Reading an antibody interface, mutation by mutation

A helical tyrosine sits amid the site examined here, with strands and loops around it. The target is a PH domain-containing protein from Thiotrichales, possibly just one domain of it, and the binder is an antibody Fv. All structures and changes in binding are computed, not measured.

Target: MTFKFMSEVFYFHFNVHGQRFEVQMERESLLENWFLTVKNTDSKETLASFMGQKTLVPDRQTAETILRQYVKE

Starting design: VH: QVQLVQSGAEVKKPGSSVKVSCKASGGFSDDFDISWVRQAPGQGLEWMGGIIPIFGLFNYAQKFQGRVTITADESTSTAYMELSSLRSEDTAVYYCARLIIVGNFEKAMDVWGQGTMVTVSS VL: QSVLTQPPSVSGAPGQRVTISCTGGNSNSGGGPTFHWYQQLPGAAPKLLIYGNDKRASGVPDRFSGSQSGTSASLAITGLQADDEADYYCQSRNRSVNEEFFGGGTQLTVL

Numbering runs sequentially along each chain, not by an antibody scheme. Each mutant is made from the current lead, the best design so far, and compared with it.

1. Q: Heavy-chain Phe105, in CDR-H3, lies against target Phe21, Leu47, Tyr70 and Val71, while light-chain Arg93, in CDR-L3, hydrogen-bonds to the Leu47 backbone. Does heavy-chain F105M/light-chain R93I improve affinity? A: No, predicted affinity is far poorer. Met105 touches only Tyr70, without the former backbone hydrogen bond to it, and Ile93 makes no lasting contact. Losing either the ring or the polar link could be responsible; this mutant cannot separate them.

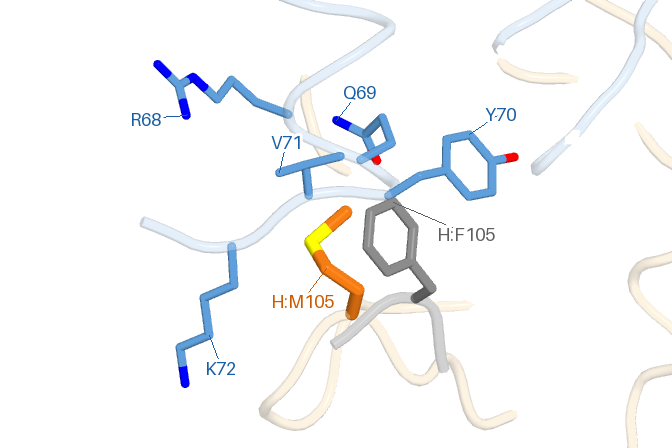
Heavy-chain F105M near target Tyr70 and Val71, with the old binder overlaid on the new pose and, as in every close-up, the old side chain gray, the new orange and target residues blue. Here and below, any dashes link polar atoms that lie close in one sampled model; some don't hold up in repeat predictions, and the text doesn't count them.

2. Q: Heavy-chain Ile101, in CDR-H3, rests on target Gln69 and Lys72. Is complex formation favored or disfavored by I101L? A: Favored, in the prediction, and this becomes the current lead. Leu101 meets Tyr70 and Lys72, and heavy-chain Asn104 reaches target Val71. Leucine branches farther from the backbone, which may fit this helix end better.

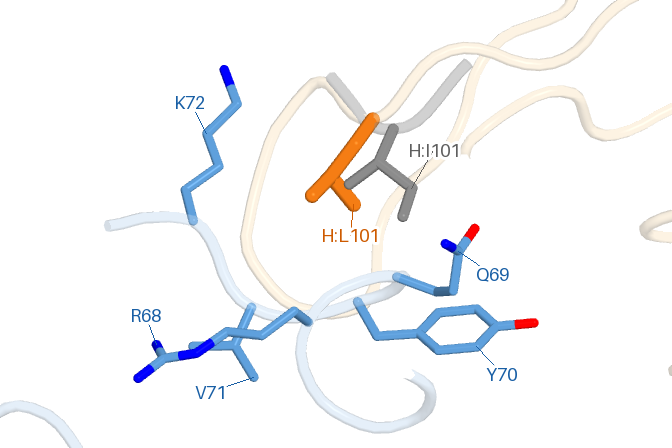
Heavy-chain I101L beside target Gln69, Tyr70 and Lys72.

3. Q: Heavy-chain Leu57, in CDR-H2, nestles among target Leu36, Phe50 and Ile66. Does binding get worse or better with L57N? A: Far worse, by prediction. Asn57 retains only Phe50, and neighboring heavy-chain Gly56 loses its backbone hydrogen bond with target Gln53. A polar amide is probably a poor match for this greasy patch.

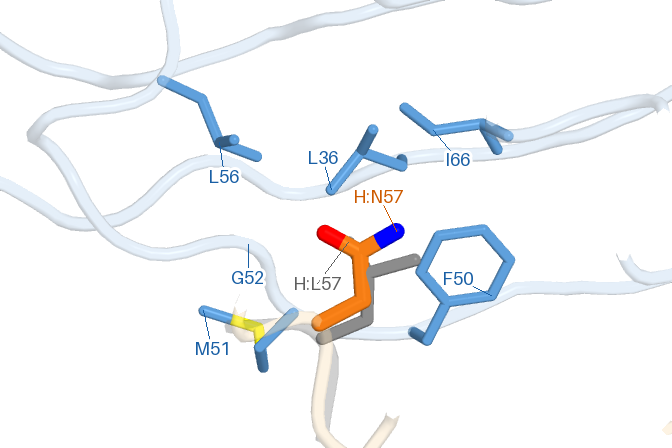
Heavy-chain L57N with target Leu36, Phe50 and Ile66.

4. Q: Light-chain Asp54, in CDR-L2, has no persistent contact with the target. What is the expected effect of D54N? A: Essentially none is expected. Asn54 also stays clear, so the charge here seems to matter little.

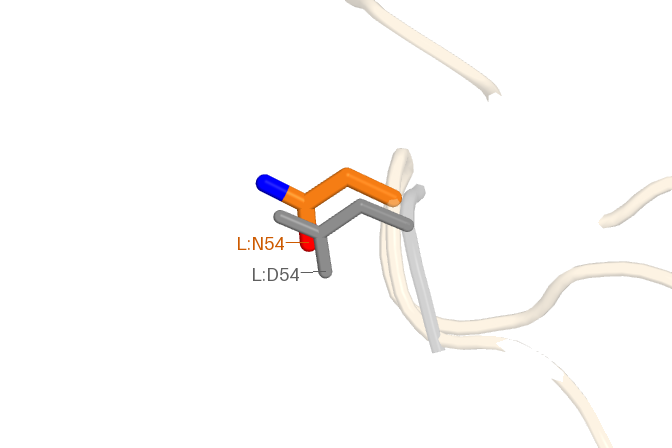
Light-chain D54N, with no target residue near enough to draw.

5. Q: Heavy-chain Ile100 belongs to CDR-H3 but does not engage the target. Does I100V push affinity up or down? A: Neither direction, the model suggests. Val100 is likewise out of contact, and the missing methyl group appears dispensable.

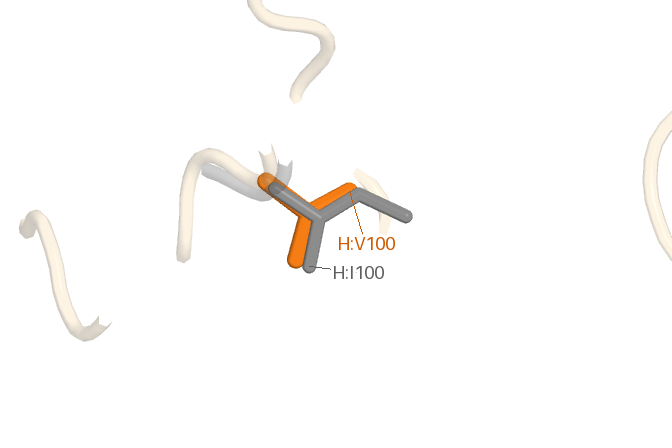
Heavy-chain I100V, with no target residue in range.

6. Q: Light-chain Arg95, in CDR-L3, forms a salt bridge with target Glu45 and leans on Leu47. Is binding lower or higher after R95E? A: Lower, as computed. Glu95 keeps the Leu47 contact but brings a negative charge close to Glu45, which also loses its hydrogen bond from light-chain Ser29. Repulsion between the acids is the likely cost.

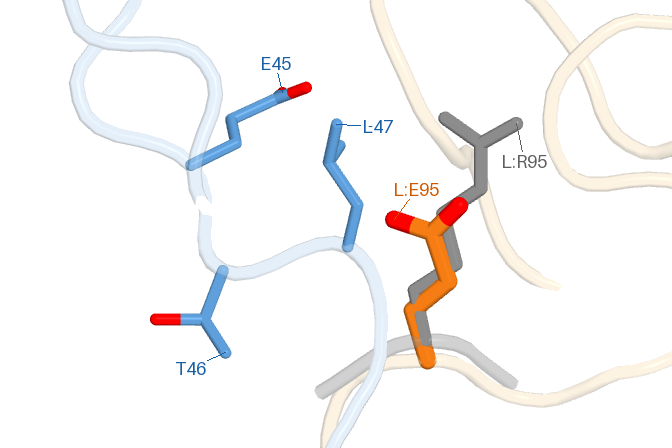
Light-chain R95E opposite target Glu45 and Leu47.

7. Q: Heavy-chain Leu101 touches target Tyr70 and Lys72, and heavy-chain Phe105 sits among target Phe21, Val38, Leu47, Tyr70 and Val71. Does L101P/F105Y improve affinity? A: No, predicted affinity is about equal. Pro101 contacts Gln69 instead, while Tyr105 keeps most of the ring's partners and adds a hydrogen bond to target Asn40. Both mutations may be harmless, or a gain may cancel a loss.

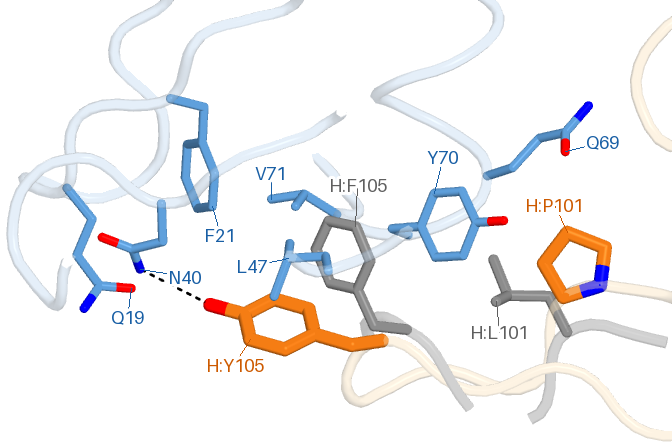
Heavy-chain L101P/F105Y with target Phe21, Asn40, Leu47, Gln69 and Tyr70.

8. Q: Light-chain Asn94, in CDR-L3, holds no contact with the target. Is complex formation favored or disfavored by N94Q? A: Neither; modelled formation is unaffected. The longer amide still finds no partner, which probably explains the indifference.

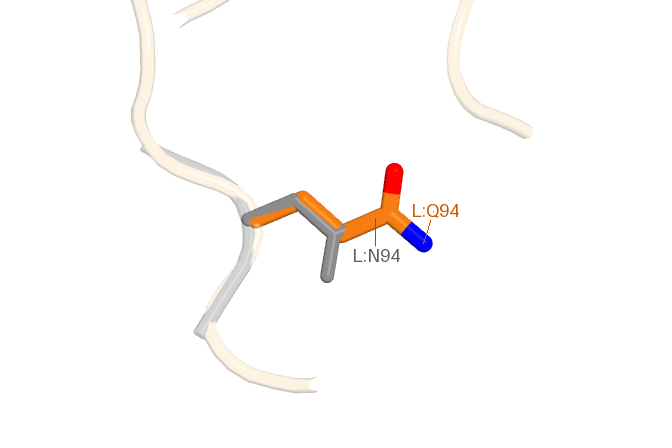
Light-chain N94Q, with no target residue close by.

9. Q: Heavy-chain Leu101 lies against target Tyr70 and Lys72. Does binding get worse or better with L101V? A: Worse, the prediction says. Val101 only grazes Gln69 and Lys72, and heavy-chain Phe105 loses its backbone hydrogen bond with Tyr70. Valine branches near the backbone like the original isoleucine and is shorter, so it may fill this spot poorly.

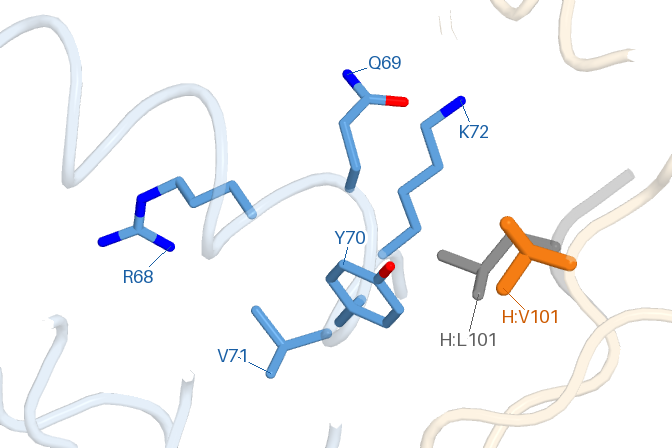
Heavy-chain L101V beside target Gln69, Tyr70 and Lys72.

10. Q: Heavy-chain Asn59, in CDR-H2, just brushes target Ser49 and Phe50. What is the expected effect of N59L? A: Binding is expected to stay much the same. Leu59 merely skims Ser49, probably burying too little surface for its hydrophobicity to help.

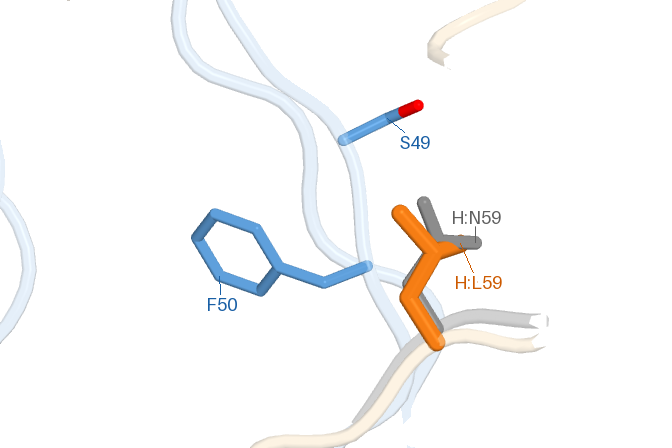
Heavy-chain N59L near target Ser49 and Phe50.

11. Q: Heavy-chain Phe105 fills the space between target Phe21, Val38, Leu47, Tyr70 and Val71. Does F105L push affinity up or down? A: Down, in the model. Leu105 keeps Leu47 and Tyr70, including the backbone hydrogen bond, but no longer reaches Phe21, Val38 or Val71. Together with the methionine and tyrosine mutants, this suggests that the pocket needs an aromatic ring's breadth.

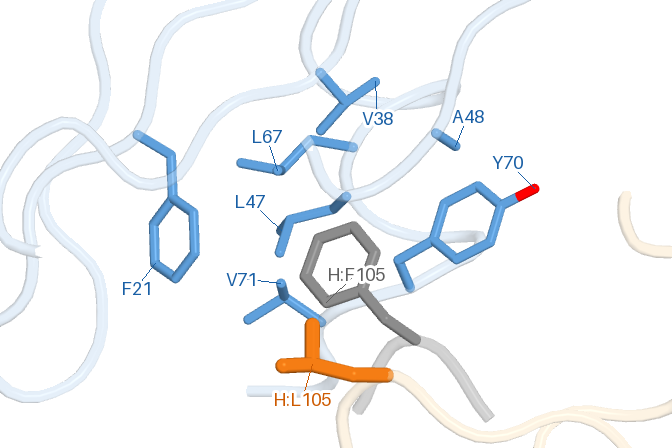
Heavy-chain F105L among target Phe21, Val38, Leu47, Tyr70 and Val71.

12. Q: Light-chain Ser29, in CDR-L1, hydrogen-bonds to target Glu45 through both backbone and side chain. Is binding lower or higher after S29D? A: Neither; computed binding is essentially the same. Asp29 keeps the backbone bond and gains a hydrogen bond to target Ser43, perhaps offsetting the like charge it places near Glu45.

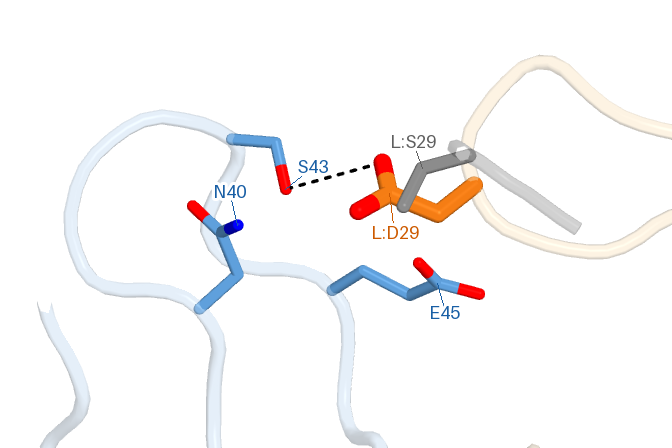
Light-chain S29D with target Ser43 and Glu45.

13. Q: Heavy-chain Phe58, in CDR-H2, rests on target Met51 and pairs with it backbone to backbone, while light-chain Asn94 stands clear of the target. Does heavy-chain F58W/light-chain N94Q improve affinity? A: Yes, predicted affinity is better, and both mutations enter the current lead. Trp58 preserves the pairing and spreads over Asn33, Met51, Gly52 and Gln53. Gln94 still touches nothing and was neutral alone, so the larger ring probably supplies the gain.

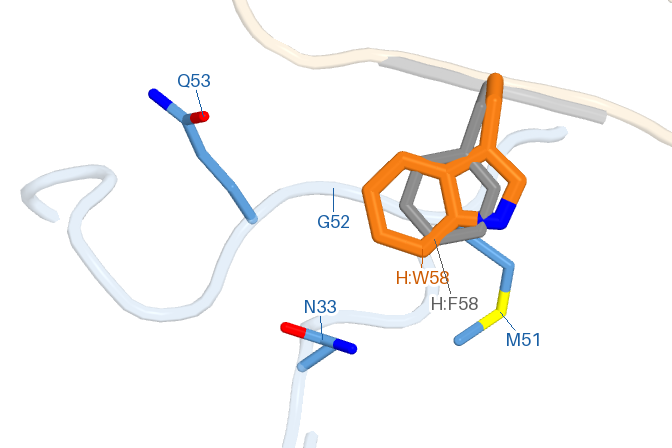
Heavy-chain F58W against target Asn33, Met51, Gly52 and Gln53.

14. Q: Heavy-chain Val102, in CDR-H3, makes only glancing contact with target Lys72. Is complex formation favored or disfavored by V102L? A: Disfavored, by prediction. Leu102 has no lasting contact, and heavy-chain Asn104 and Phe105 lose target Val71 and Phe21, respectively. The cost may be indirect, through a shift in the loop.

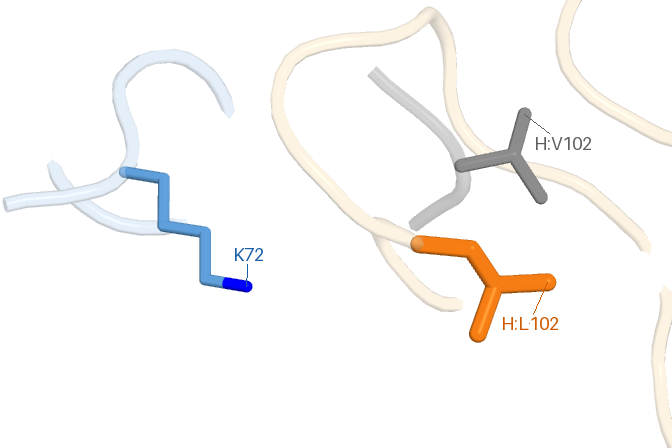
Heavy-chain V102L near target Lys72.

15. Q: Light-chain Glu100, in CDR-L3, does not engage the target. Does binding get worse or better with E100H? A: Better, as modelled, and this becomes the current lead. His100 makes no contact either. Heavy-chain Lys107 gains a hydrogen bond to target Gln69 and heavy-chain Ile52 meets target Phe50, but other contacts disappear, so the contacts offer no clear explanation.

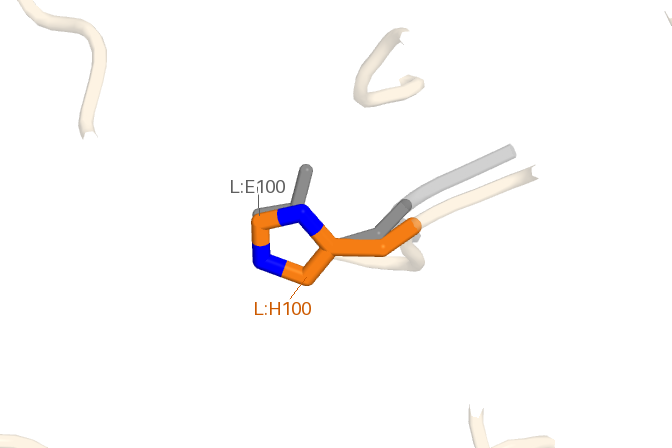
Light-chain E100H, with no target residue near enough to show.

16. Q: In CDR-H2, heavy-chain Phe55 touches target Thr65, and heavy-chain Gly56 shares a backbone hydrogen bond with target Gln53. What is the expected effect of F55L/G56D? A: Little or no change is expected. Leu55 contacts Thr65 and Ile66, while Asp56 lies against Gln53 without the hydrogen bond. New packing may balance the lost bond, though neither mutation is tested alone.

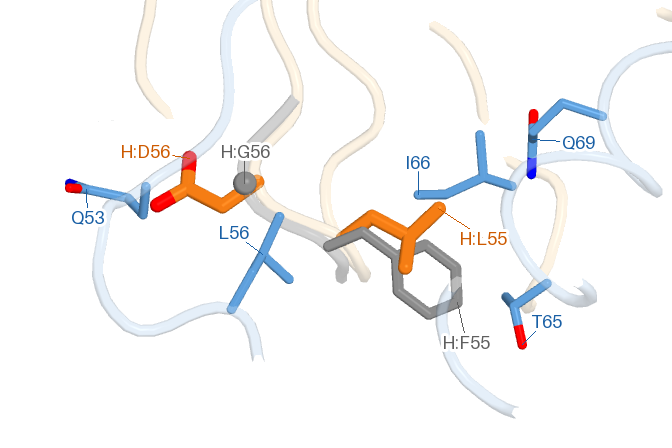
Heavy-chain F55L/G56D with target Gln53, Thr65 and Ile66.

17. Q: Light-chain Ser29 sits against target Glu45 and hydrogen-bonds to it. Does S29N push affinity up or down? A: Neither direction, according to the prediction. Asn29 still touches Glu45 but bonds to the backbone of target Ser43 instead. This position seems to accept several small polar residues.

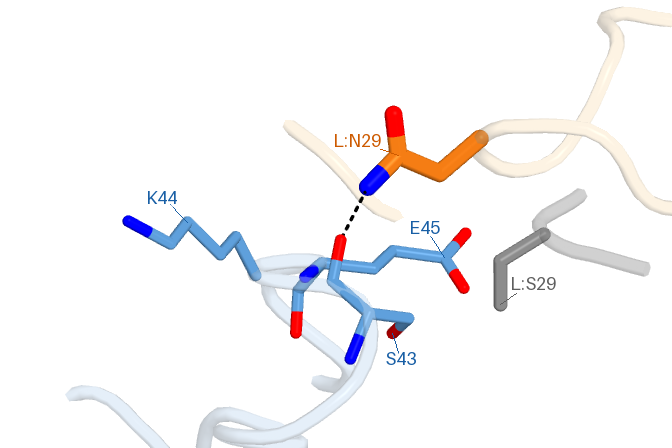
Light-chain S29N beside target Ser43 and Glu45.

18. Q: Light-chain Arg95 touches target Leu47 and forms its salt bridge with Glu45. Is binding lower or higher after R95P? A: Neither; computed binding is essentially the same. Pro95 keeps Leu47 and gives up the salt bridge. This suggests that glutamate's earlier penalty came more from repulsion than from the missing arginine.

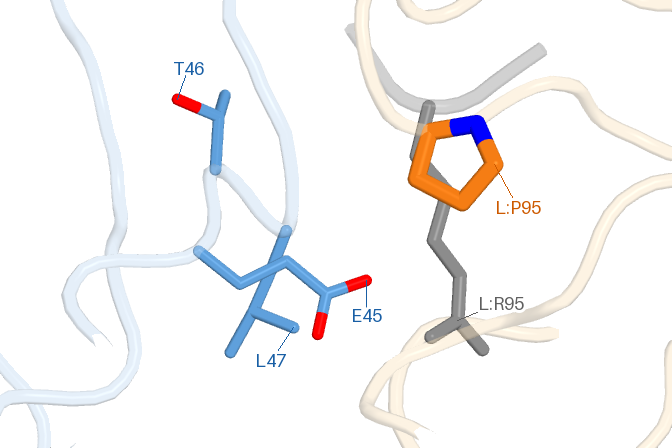
Light-chain R95P with target Glu45 and Leu47.

The best design overall is mutant 15, carrying heavy-chain F58W/I101L and light-chain N94Q/E100H. It is predicted to bind far better than the starting design, and its modelled interface is a confident one.

Final design: VH: QVQLVQSGAEVKKPGSSVKVSCKASGGFSDDFDISWVRQAPGQGLEWMGGIIPIFGLWNYAQKFQGRVTITADESTSTAYMELSSLRSEDTAVYYCARLILVGNFEKAMDVWGQGTMVTVSS VL: QSVLTQPPSVSGAPGQRVTISCTGGNSNSGGGPTFHWYQQLPGAAPKLLIYGNDKRASGVPDRFSGSQSGTSASLAITGLQADDEADYYCQSRQRSVNEHFFGGGTQLTVL

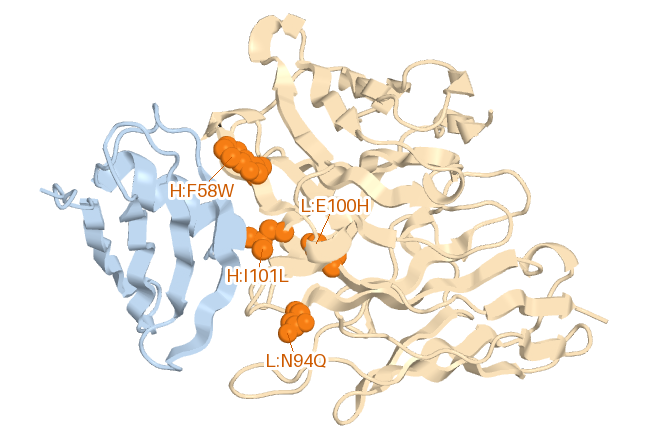
The whole final complex, with the target pale blue, the binder pale orange and side chains that differ from the start as orange spheres.

What does this target want from a binder? The predictions favor hydrophobic anchors on the heavy chain. Position 105 does best with an aromatic ring against target Phe21, Leu47 and Val71, and position 57 with a nonpolar residue such as leucine against target Leu36, Phe50 and Ile66. They favor tryptophan at heavy-chain 58, covering the target's Met51 to Gln53 stretch, and leucine over isoleucine or valine at heavy-chain 101, beside target Tyr70 and Lys72.

The light chain's polar contacts look more forgiving. Light-chain 29 accepts serine, aspartate or asparagine, and light-chain 95 accepts arginine or proline. Histidine is favored over glutamate at light-chain 100, for reasons that remain unclear, while light-chain Arg93 is prudent to keep because its role is never isolated.

The predictions weigh against a polar amide at heavy-chain 57, an aliphatic replacement at heavy-chain 105, leucine at heavy-chain 102, and an acid at light-chain 95 facing target Glu45.